# Side-chain changes in a minibinder against Vibrio NifW

The starting design is a 69-residue minibinder that lays its second and third helices against the target, the nitrogenase-stabilizing/protective protein NifW from Vibrio. All structures and outcomes described here are computed predictions, not measurements.

Target sequence: MDHIDPEEFLEDLEELSTAEAFLDYFDIDYEPELVERKHIQLLRLFQKLLSSQPARLSEYRYYHQTLSIAYRQLALGREPAFDSHGCQSCHSTECGSLTVVEEERP

Starting design: MTKEEGIREIRAFTRAKGPEITISDFNLRTIDIYRRLVGSDEDYREVVAAGNAVLDEIEAAEEAAAANS

Backbone model:
């Protein structure tokens, strides 16, 4: 199969202005209603994750992996919060559970 | 280009584009900055974070103006 030059890949990105366009370009299955409602949050998460390894910013595979991760996190959470005080760093099974009495923290 | 210059550049670019900025515009500009930046990947992530903060401000102001007043 032909390989994709980094310059050609970046030119393709110029044509992508929406979350749906990015998902379509990378052939990622998605729920249209979810993406339409949360497209800003998806794109912000995607950009944050992309900045983790800036040396790979011209690699098709990196974008594909990163967007897949961002979409999966969005779909699982429905309201992705990077710094949710109820789910961050708590026990894995207690995160986000229904509680009648919340522990107050200072 | 230093981290400080990169932060100023991405902020100025984002402000100039305003609410019409696309994610592709932002992304491609950050890549250009990365290629010129003298520093670590941590410095680059600070530049990106500064630009994202301006994007959030622009979108919040746009939504507030359109939805309420």
């Amino acid at each position: 199969m032909d390989h994709i030059d980094p310059e050609e890949f970046l030119e393709d990105l110029e044509e992508l202005s929406t979350a749906e366009a990015f998902l379509d370009y990378f052939d990622i299955d998605y729920e249209p209603e979810l993406v339409e409602r949360k497209h800003i949050q998806l794109l912000r998460l995607f950009q944050k994750l992309l900045s983790s390894q800036p040396a790979r910013l011209s690699e098709y595979r990196y974008y594909h992996q990163t967007l897949s991760i961002a979409y999966r996190q969005l779909a699982l959470g429905r309201e992705p919060a990077f710094d949710s005080h109820g789910c961050q760093s708590c026990h894995s099974t207690e995160c986000g559970s229904l509680t009648v009495v919340e522990e107050e923290r200072p | 280009m230093t981290k400080e210059e990169g932060i100023r550049e991405i902020r100025a670019f984002t402000r100039a584009k305003g609410p019409e900025i696309t994610i592709s515009d932002f992304n491609l500009r950050t890549i250009d900055i990365y290629r010129r930046l003298v520093g670590s990947d941590e410095d680059y992530r600070e530049v990106v974070a500064a630009g994202n903060a301006v994007l959030d401000e622009i979108e919040a102001a746009e939504e507030a103006a359109a939805a309420n007043s």

Binder helix 2 runs from target Leu13 and Leu16, past Leu43 and Gln47, to Pro54 and Leu57. Helix 3 returns along target Ser51, Arg44 and Ile40, with binder Asp56 and Glu59 forming salt bridges to the arginine.

## Trial 1

Benchmarked against the starting design, the variant with glutamate in place of Arg35 ranks lower for predicted binding. Binder Arg35, in helix 2, only grazes target Leu10, and the variant cannot be placed reliably on the target. The charge reversal may matter, but so slight a contact does not explain the loss. Arg35 stays.

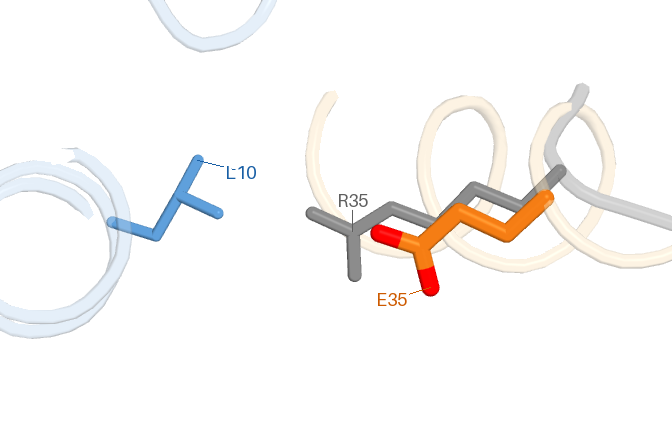
Glutamate in place of binder Arg35 near target Leu10, with the old side chain gray, the new one orange and the target's residues blue. Dashes in these pictures mark polar contacts in a single prediction; the discussion ignores those that don't recur across predictions.

## Trial 2

With alanine in place of Ser24 and methionine in place of Leu28, both in helix 2, predicted binding is up. Binder Ser24 hydrogen-bonds to the backbone of target Leu13 and Leu16, whereas alanine only brushes that region. Binder Leu28 rests on target Leu10 and Glu14, and methionine keeps the Glu14 contact.

Elsewhere, binder Phe26 gains packing on target Leu43, binder Asn27 a hydrogen bond to target Gln47, and binder Asn52 contact with target Arg44. The binder may be settling into a better fit, though neither change can be credited alone. Both are carried forward.

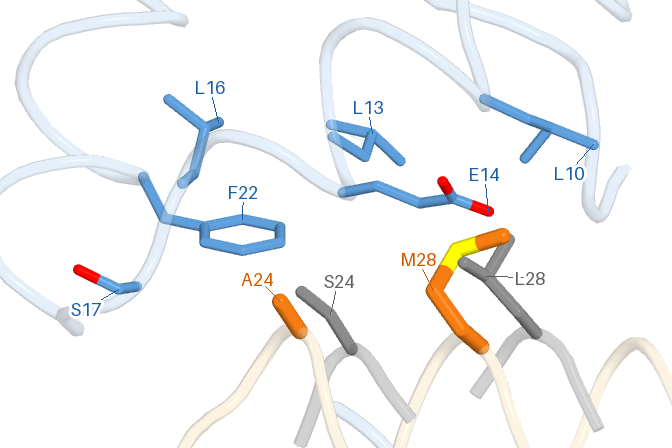
Alanine and methionine in place of binder Ser24 and Leu28, with target Leu10, Leu13, Glu14 and Leu16.

## Trial 3

The variant with phenylalanine in place of Ile23 is predicted to gain affinity. In the best design so far, this isoleucine at the start of helix 2 sits among target Ala19, Phe22, Leu43 and Phe46. Phenylalanine keeps those contacts, reaches target Leu42 and adds a backbone-to-backbone hydrogen bond with target Ser17. The larger ring probably fills this hydrophobic pocket more completely, and it is kept.

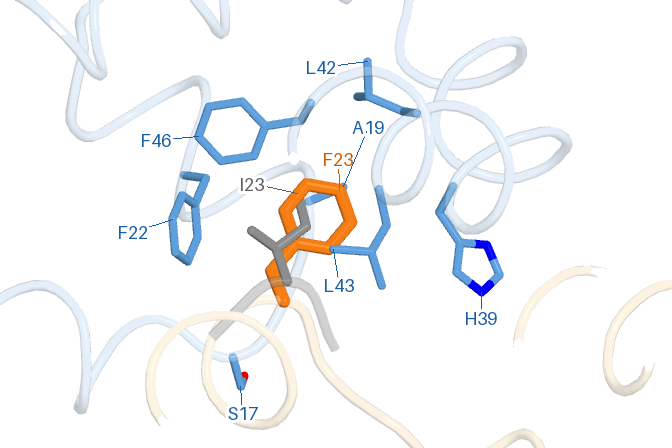
Phenylalanine in place of binder Ile23, with target Ser17, Ala19, Phe22, Leu42, Leu43 and Phe46.

## Trial 4

Arginine in place of Phe23 makes predicted binding much weaker. The ring's pocket contacts and the backbone bond to target Ser17 give way to a complex with no dependable arrangement. Burying a charge among nonpolar side chains is costly, which is the likely cause. The binder retains Phe23.

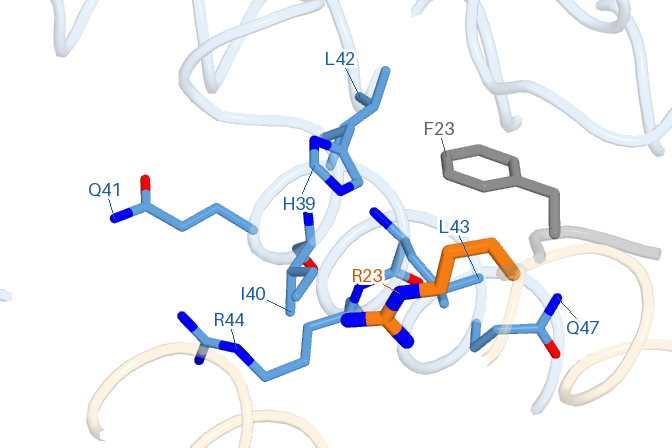
Arginine in place of binder Phe23, laid onto the earlier design's pose, with target His39, Leu42, Leu43 and Gln47.

## Trial 5

The variant with glutamate in place of Asn52 and glutamine in place of Asp56 is expected to bind about as well as the best design so far. Both helix 3 positions lie against target Arg44. Binder position 56 loses its salt bridge to that residue, while position 52 trades a hydrogen bond to the arginine's backbone for a salt bridge and also meets target Lys48. The relocated charge pair may compensate for the lost one. Neither change is kept.

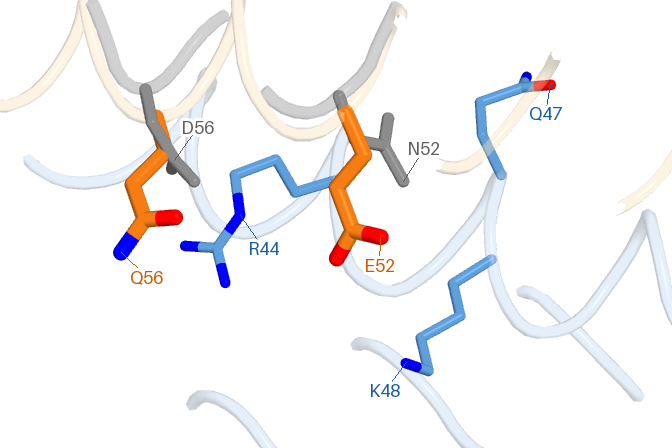
Glutamate and glutamine in place of binder Asn52 and Asp56, with target Arg44, Gln47 and Lys48.

## Trial 6

Compared with the best design so far, the variant with leucine in place of Thr30 ranks higher for predicted binding. The threonine, midway along helix 2, scarcely reaches target Gln47, whereas leucine packs against it. Glutamine has methylene groups beneath its polar tip, and the longer nonpolar side chain plausibly covers them better. Leu30 is carried forward.

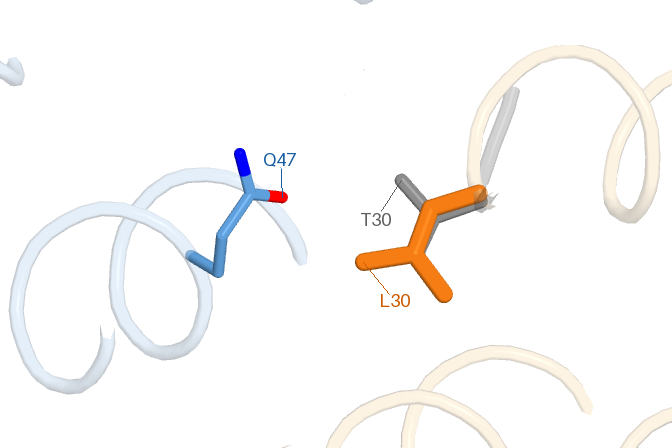
Leucine in place of binder Thr30, beside target Gln47.

## Trial 7

With glutamate in place of Phe23, glycine in place of Ala24 and phenylalanine in place of Leu55, predicted binding is sharply down. Beforehand, binder Phe23 fills the pocket, Ala24 meets target Glu14, and binder Leu55 in helix 3 lies on target Leu43 and Arg44. The variant has no reliable placement. A charge in the pocket is a likely contributor, as in trial 4, but helix-loosening glycine and the bulkier ring may also count. All are set aside.

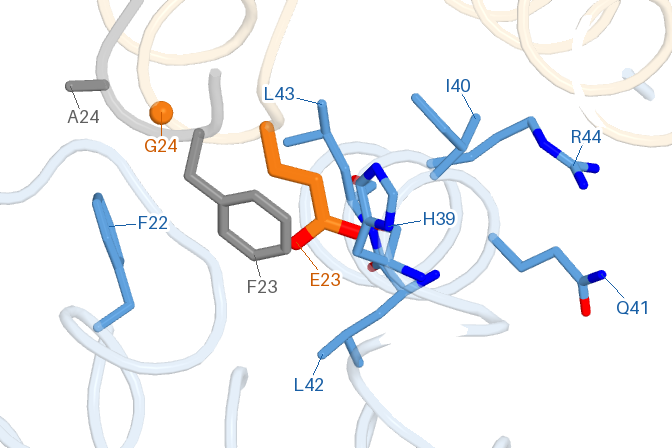
Glutamate and glycine in place of binder Phe23 and Ala24, laid onto the earlier design's pose, with target Phe22, His39, Leu42 and Leu43.

## Trial 8

The variant with serine in place of Ala24, threonine in place of Leu30 and alanine in place of Asp56 roughly keeps its predicted affinity. Serine stays against target Glu14 and adds a hydrogen bond to the backbone of target Leu16. Threonine largely withdraws from target Gln47, and alanine touches target Arg44 without a salt bridge. Since trial 6 favors leucine over threonine, the other changes may offset that loss. The best design so far is unchanged.

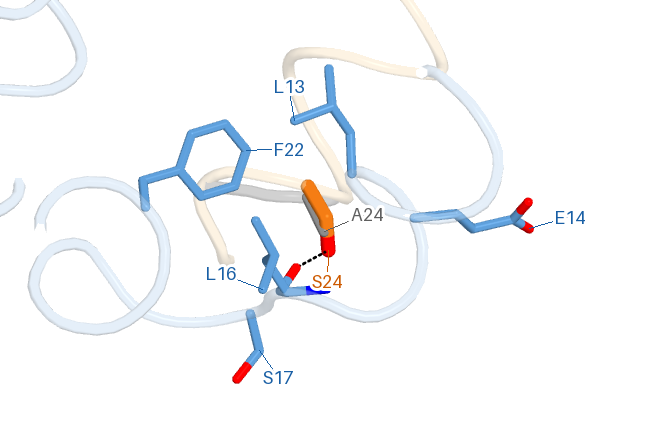
Serine in place of binder Ala24, with target Leu13, Glu14, Leu16, Ser17 and Phe22.

## Trial 9

Tryptophan in place of Thr22, together with alanine in place of Phe26, makes predicted binding weaker. In the loop before helix 2, tryptophan lies on target Ser17 as threonine does. Binder Phe26 spans target Leu43 and Gln47, but alanine reaches only Leu43. Lost ring packing may outweigh new contacts nearby with target Leu16, His39 and Leu43, although the tryptophan could also be responsible. Neither change is retained.

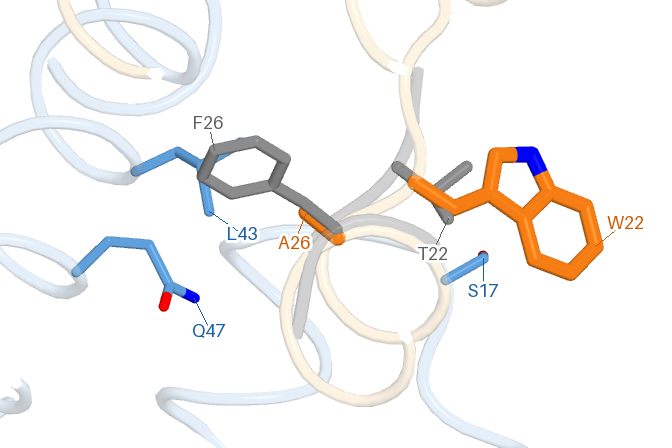
Tryptophan and alanine in place of binder Thr22 and Phe26, with target Ser17, Leu43 and Gln47.

## Trial 10

The variant with leucine in place of Phe26, valine in place of Leu30 and phenylalanine in place of Arg45 is expected to bind far less avidly than the best design so far. Leucine preserves contact with target Leu43 and Gln47, but the short valine only skims Gln47. Binder Arg45, in helix 3, hydrogen-bonds to the backbone of target Ser51 and Ser52, which a phenyl ring cannot do. Binder Phe23 also loses its bond to target Ser17, and binder Tyr44 leaves target Leu57. The cost may be spread over several sites, and no change is kept.

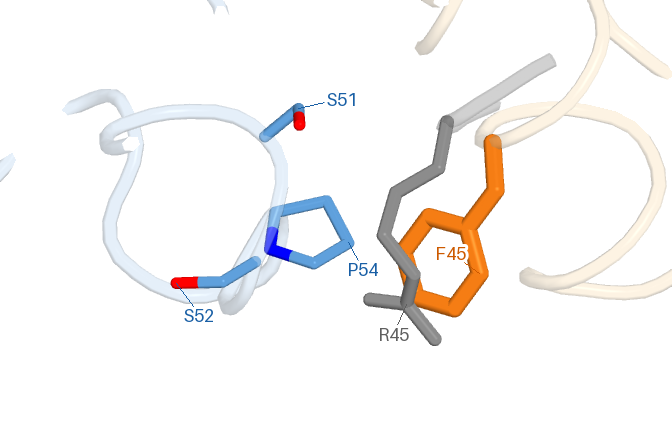
Phenylalanine in place of binder Arg45, with target Ser51, Ser52 and Pro54.

## Trial 11

Against the best design so far, the variant with phenylalanine in place of Tyr34 and aspartate in place of Glu59 ranks about equally for predicted binding. Either ring, late in helix 2, covers target Pro54 and Leu57, suggesting that the hydroxyl adds little. In helix 3, the shorter aspartate still touches target Ile40 and hydrogen-bonds to Gln41, but loses the salt bridge to target Arg44. The binder keeps Tyr34 and Glu59.

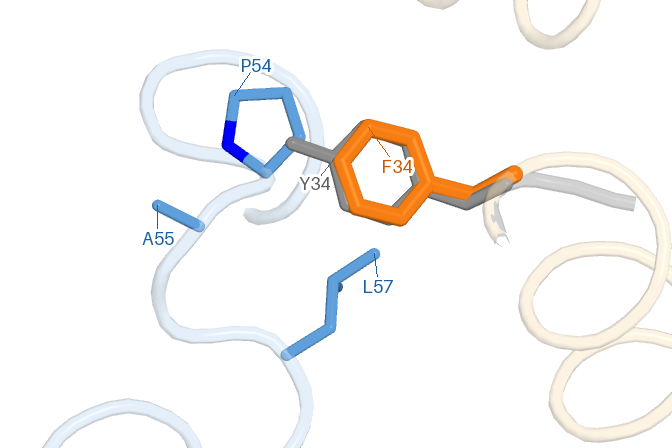
Phenylalanine in place of binder Tyr34, with target Pro54, Ala55 and Leu57.

## Trial 12

With alanine in place of Phe23 and serine in place of Asn27, computed binding is steeply down. Alanine gives up the pocket and touches target Ile40 instead. Binder Asn27, in helix 2, hydrogen-bonds to target Gln47 and Tyr63, whereas serine simply rests on target Leu43. Contacts with target Glu14 and Leu57 also disappear, suggesting that the helix shifts when both side chains shrink. Neither change is adopted.

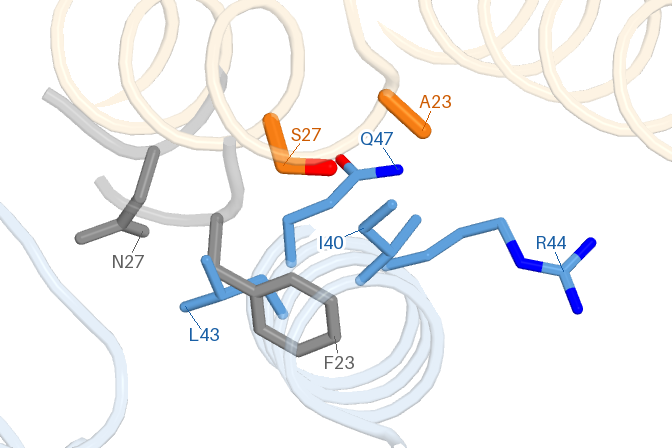
Alanine and serine in place of binder Phe23 and Asn27, with the old binder laid onto the new pose beside target Ile40, Leu43, Arg44 and Gln47.

## Trial 13

The variant with valine in place of Ile10 and serine in place of Thr22 is predicted to keep about the same affinity. Binder position 10, in helix 1, makes no consistent target contact with either side chain, and serine preserves the loop's contact with target Ser17. Binder Ala24 gains a backbone bond to target Leu16, while binder Phe23 loses touch with target Phe46. These conservative changes appear tolerated but are not carried forward.

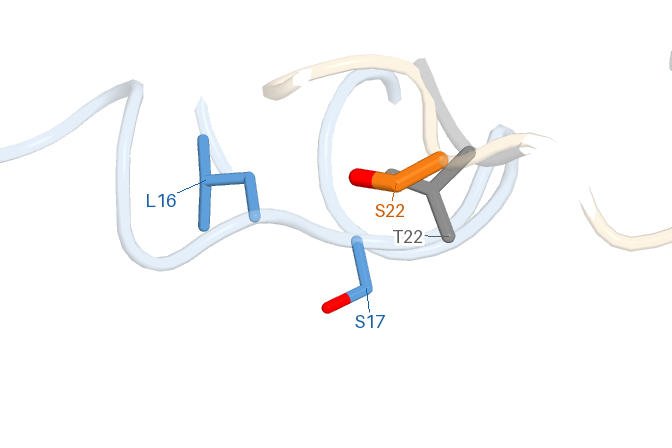
Serine in place of binder Thr22, with target Leu16 and Ser17.

## Trial 14

Serine in place of Ala24, alanine in place of Asp56 and leucine in place of Glu62 together make predicted binding stronger. Serine exchanges packing on target Glu14 for a hydrogen bond to the backbone of target Leu16. Alanine stays against target Arg44 without the salt bridge. Late in helix 3, binder Glu62 has no stable target partner, and leucine lightly touches target Ile40.

This variant differs from that of trial 8 in having both Leu30 and Leu62, so the gain cannot be assigned to Leu62 alone. All three changes are carried forward.

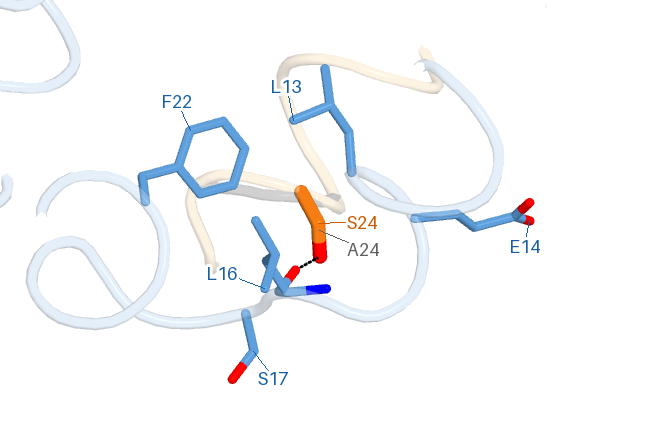
Serine in place of binder Ala24, near target Leu13, Glu14, Leu16, Ser17 and Phe22.

## Trial 15

The variant with valine in place of Glu59 is expected to bind about as well as the best design so far. Valine preserves packing on target Ile40 and Gln41, while target Arg44 loses both the salt bridge and its contact with binder Ala56. The charge at this helix 3 position therefore seems dispensable, perhaps because an exposed ion pair competes with water. Glu59 stays.

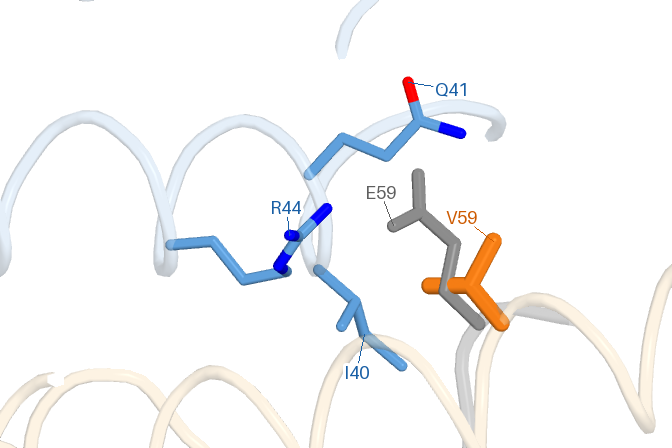
Valine in place of binder Glu59, with target Ile40, Gln41 and Arg44.

## Trial 16

Benchmarked against the best design so far, the variant with lysine in place of Arg45, glutamine in place of Asn52 and isoleucine in place of Glu59 ranks far lower for predicted binding. Lysine touches target Ser52 but lacks arginine's hydrogen bonds to the backbone there and at Ser51. Glutamine loses asparagine's bond to the backbone of target Arg44, and isoleucine retains only target Ile40. Packing elsewhere on target His39 and Gln47 also diminishes. Because valine is tolerated at binder position 59, the lost bonds to the backbone are the likelier cause. None of the changes is kept.

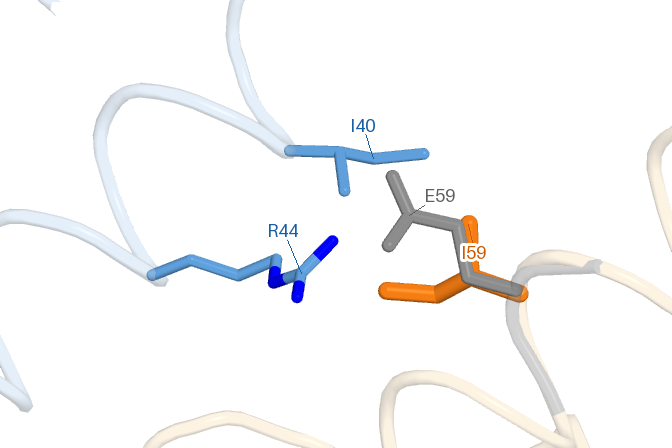
Isoleucine in place of binder Glu59, with the old binder laid onto the new pose beside target Ile40 and Arg44.

## Trial 17

With arginine in place of Phe26 and phenylalanine in place of Tyr34, predicted binding is far down. Arginine leaves target Leu43 and hardly meets Gln47, while the ring at binder position 34 keeps target Pro54 and trades Leu57 for Ala55. Binder Thr22 and Phe23 both lose their hold on target Ser17, and Phe23 exchanges target Ala19 for Gln47. Phe34 is tolerated in trial 11, so replacing the ring at binder position 26 with a charged chain is the more probable cause. Both changes are set aside.

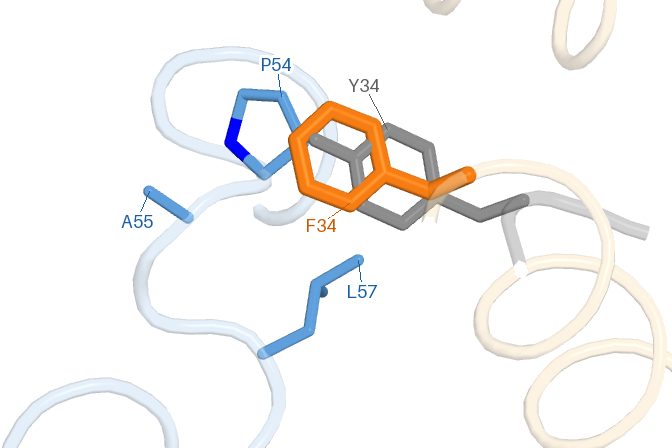
Phenylalanine in place of binder Tyr34, near target Pro54, Ala55 and Leu57.

## Trial 18

Asparagine in place of Thr22, isoleucine in place of Tyr34 and phenylalanine in place of Leu55 make predicted binding much weaker. Asparagine still meets target Ser17. Isoleucine holds target Pro54 but not Leu57, which binder Ile31 also leaves. Binder Leu55 fits against target Ile40, Leu43 and Arg44, whereas phenylalanine contacts only Arg44. Poorer packing on both helices may explain the result, though the individual effects are unresolved. None of the changes is retained.

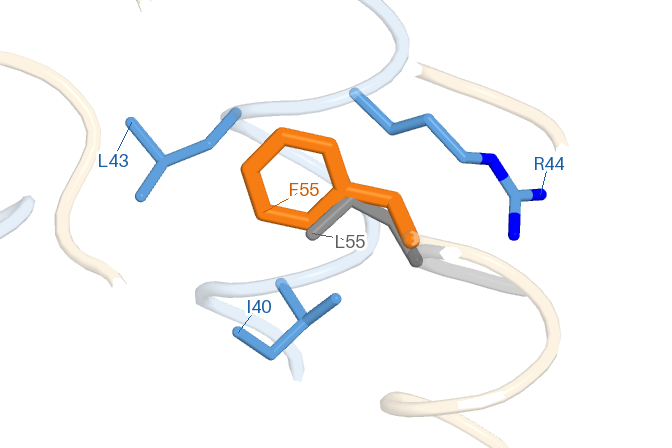
Phenylalanine in place of binder Leu55, with target Ile40, Leu43 and Arg44.

## The final design and what NifW favors

The best design overall comes from trial 14 and ranks far above the start for predicted binding, with a confidently modelled interface. It carries Phe23, Met28, Leu30, Ala56 and Leu62, with position 24 back to its original serine.

Final design: MTKEEGIREIRAFTRAKGPEITFSDFNMRLIDIYRRLVGSDEDYREVVAAGNAVLAEIEAALEAAAANS

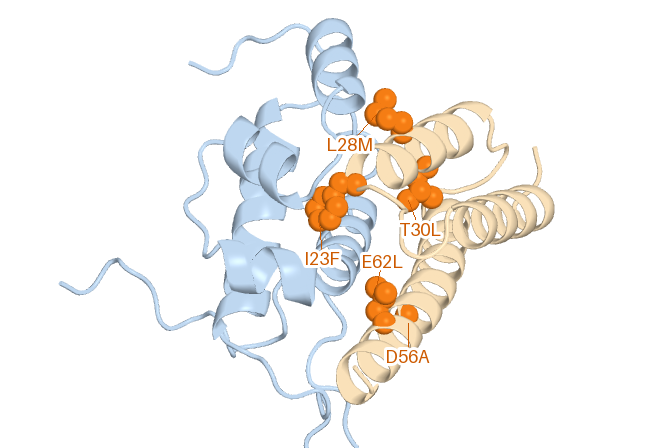
The final complex, with the target pale blue, the binder pale orange and the side chains that differ from the start as orange spheres.

The predictions most clearly favor phenylalanine at binder position 23, in the pocket lined by target Ala19, Phe22, Leu42, Leu43 and Phe46, and leucine at binder position 30, against target Gln47. Both preferences rest on single changes.

Combined changes suggest further packing preferences: binder Phe26 over target Leu43 and Gln47, an aromatic ring at binder position 34 over target Pro54 and Leu57, and binder Leu55 against target Ile40 and Leu43. They also favor keeping the hydrogen bonds from binder Asn27 to target Gln47 and Tyr63, and from binder Arg45 and Asn52 to the target backbone. Serine or alanine suits binder position 24, and the salt bridges to target Arg44 appear optional.

The predictions argue against a charge at binder position 23 and, less directly, against alanine there, a very small or charged side chain at position 26, or a bulky ring at position 55. Even conservative replacements fare poorly in the variant where binder positions 45 and 52 both lose their bonds to the target backbone.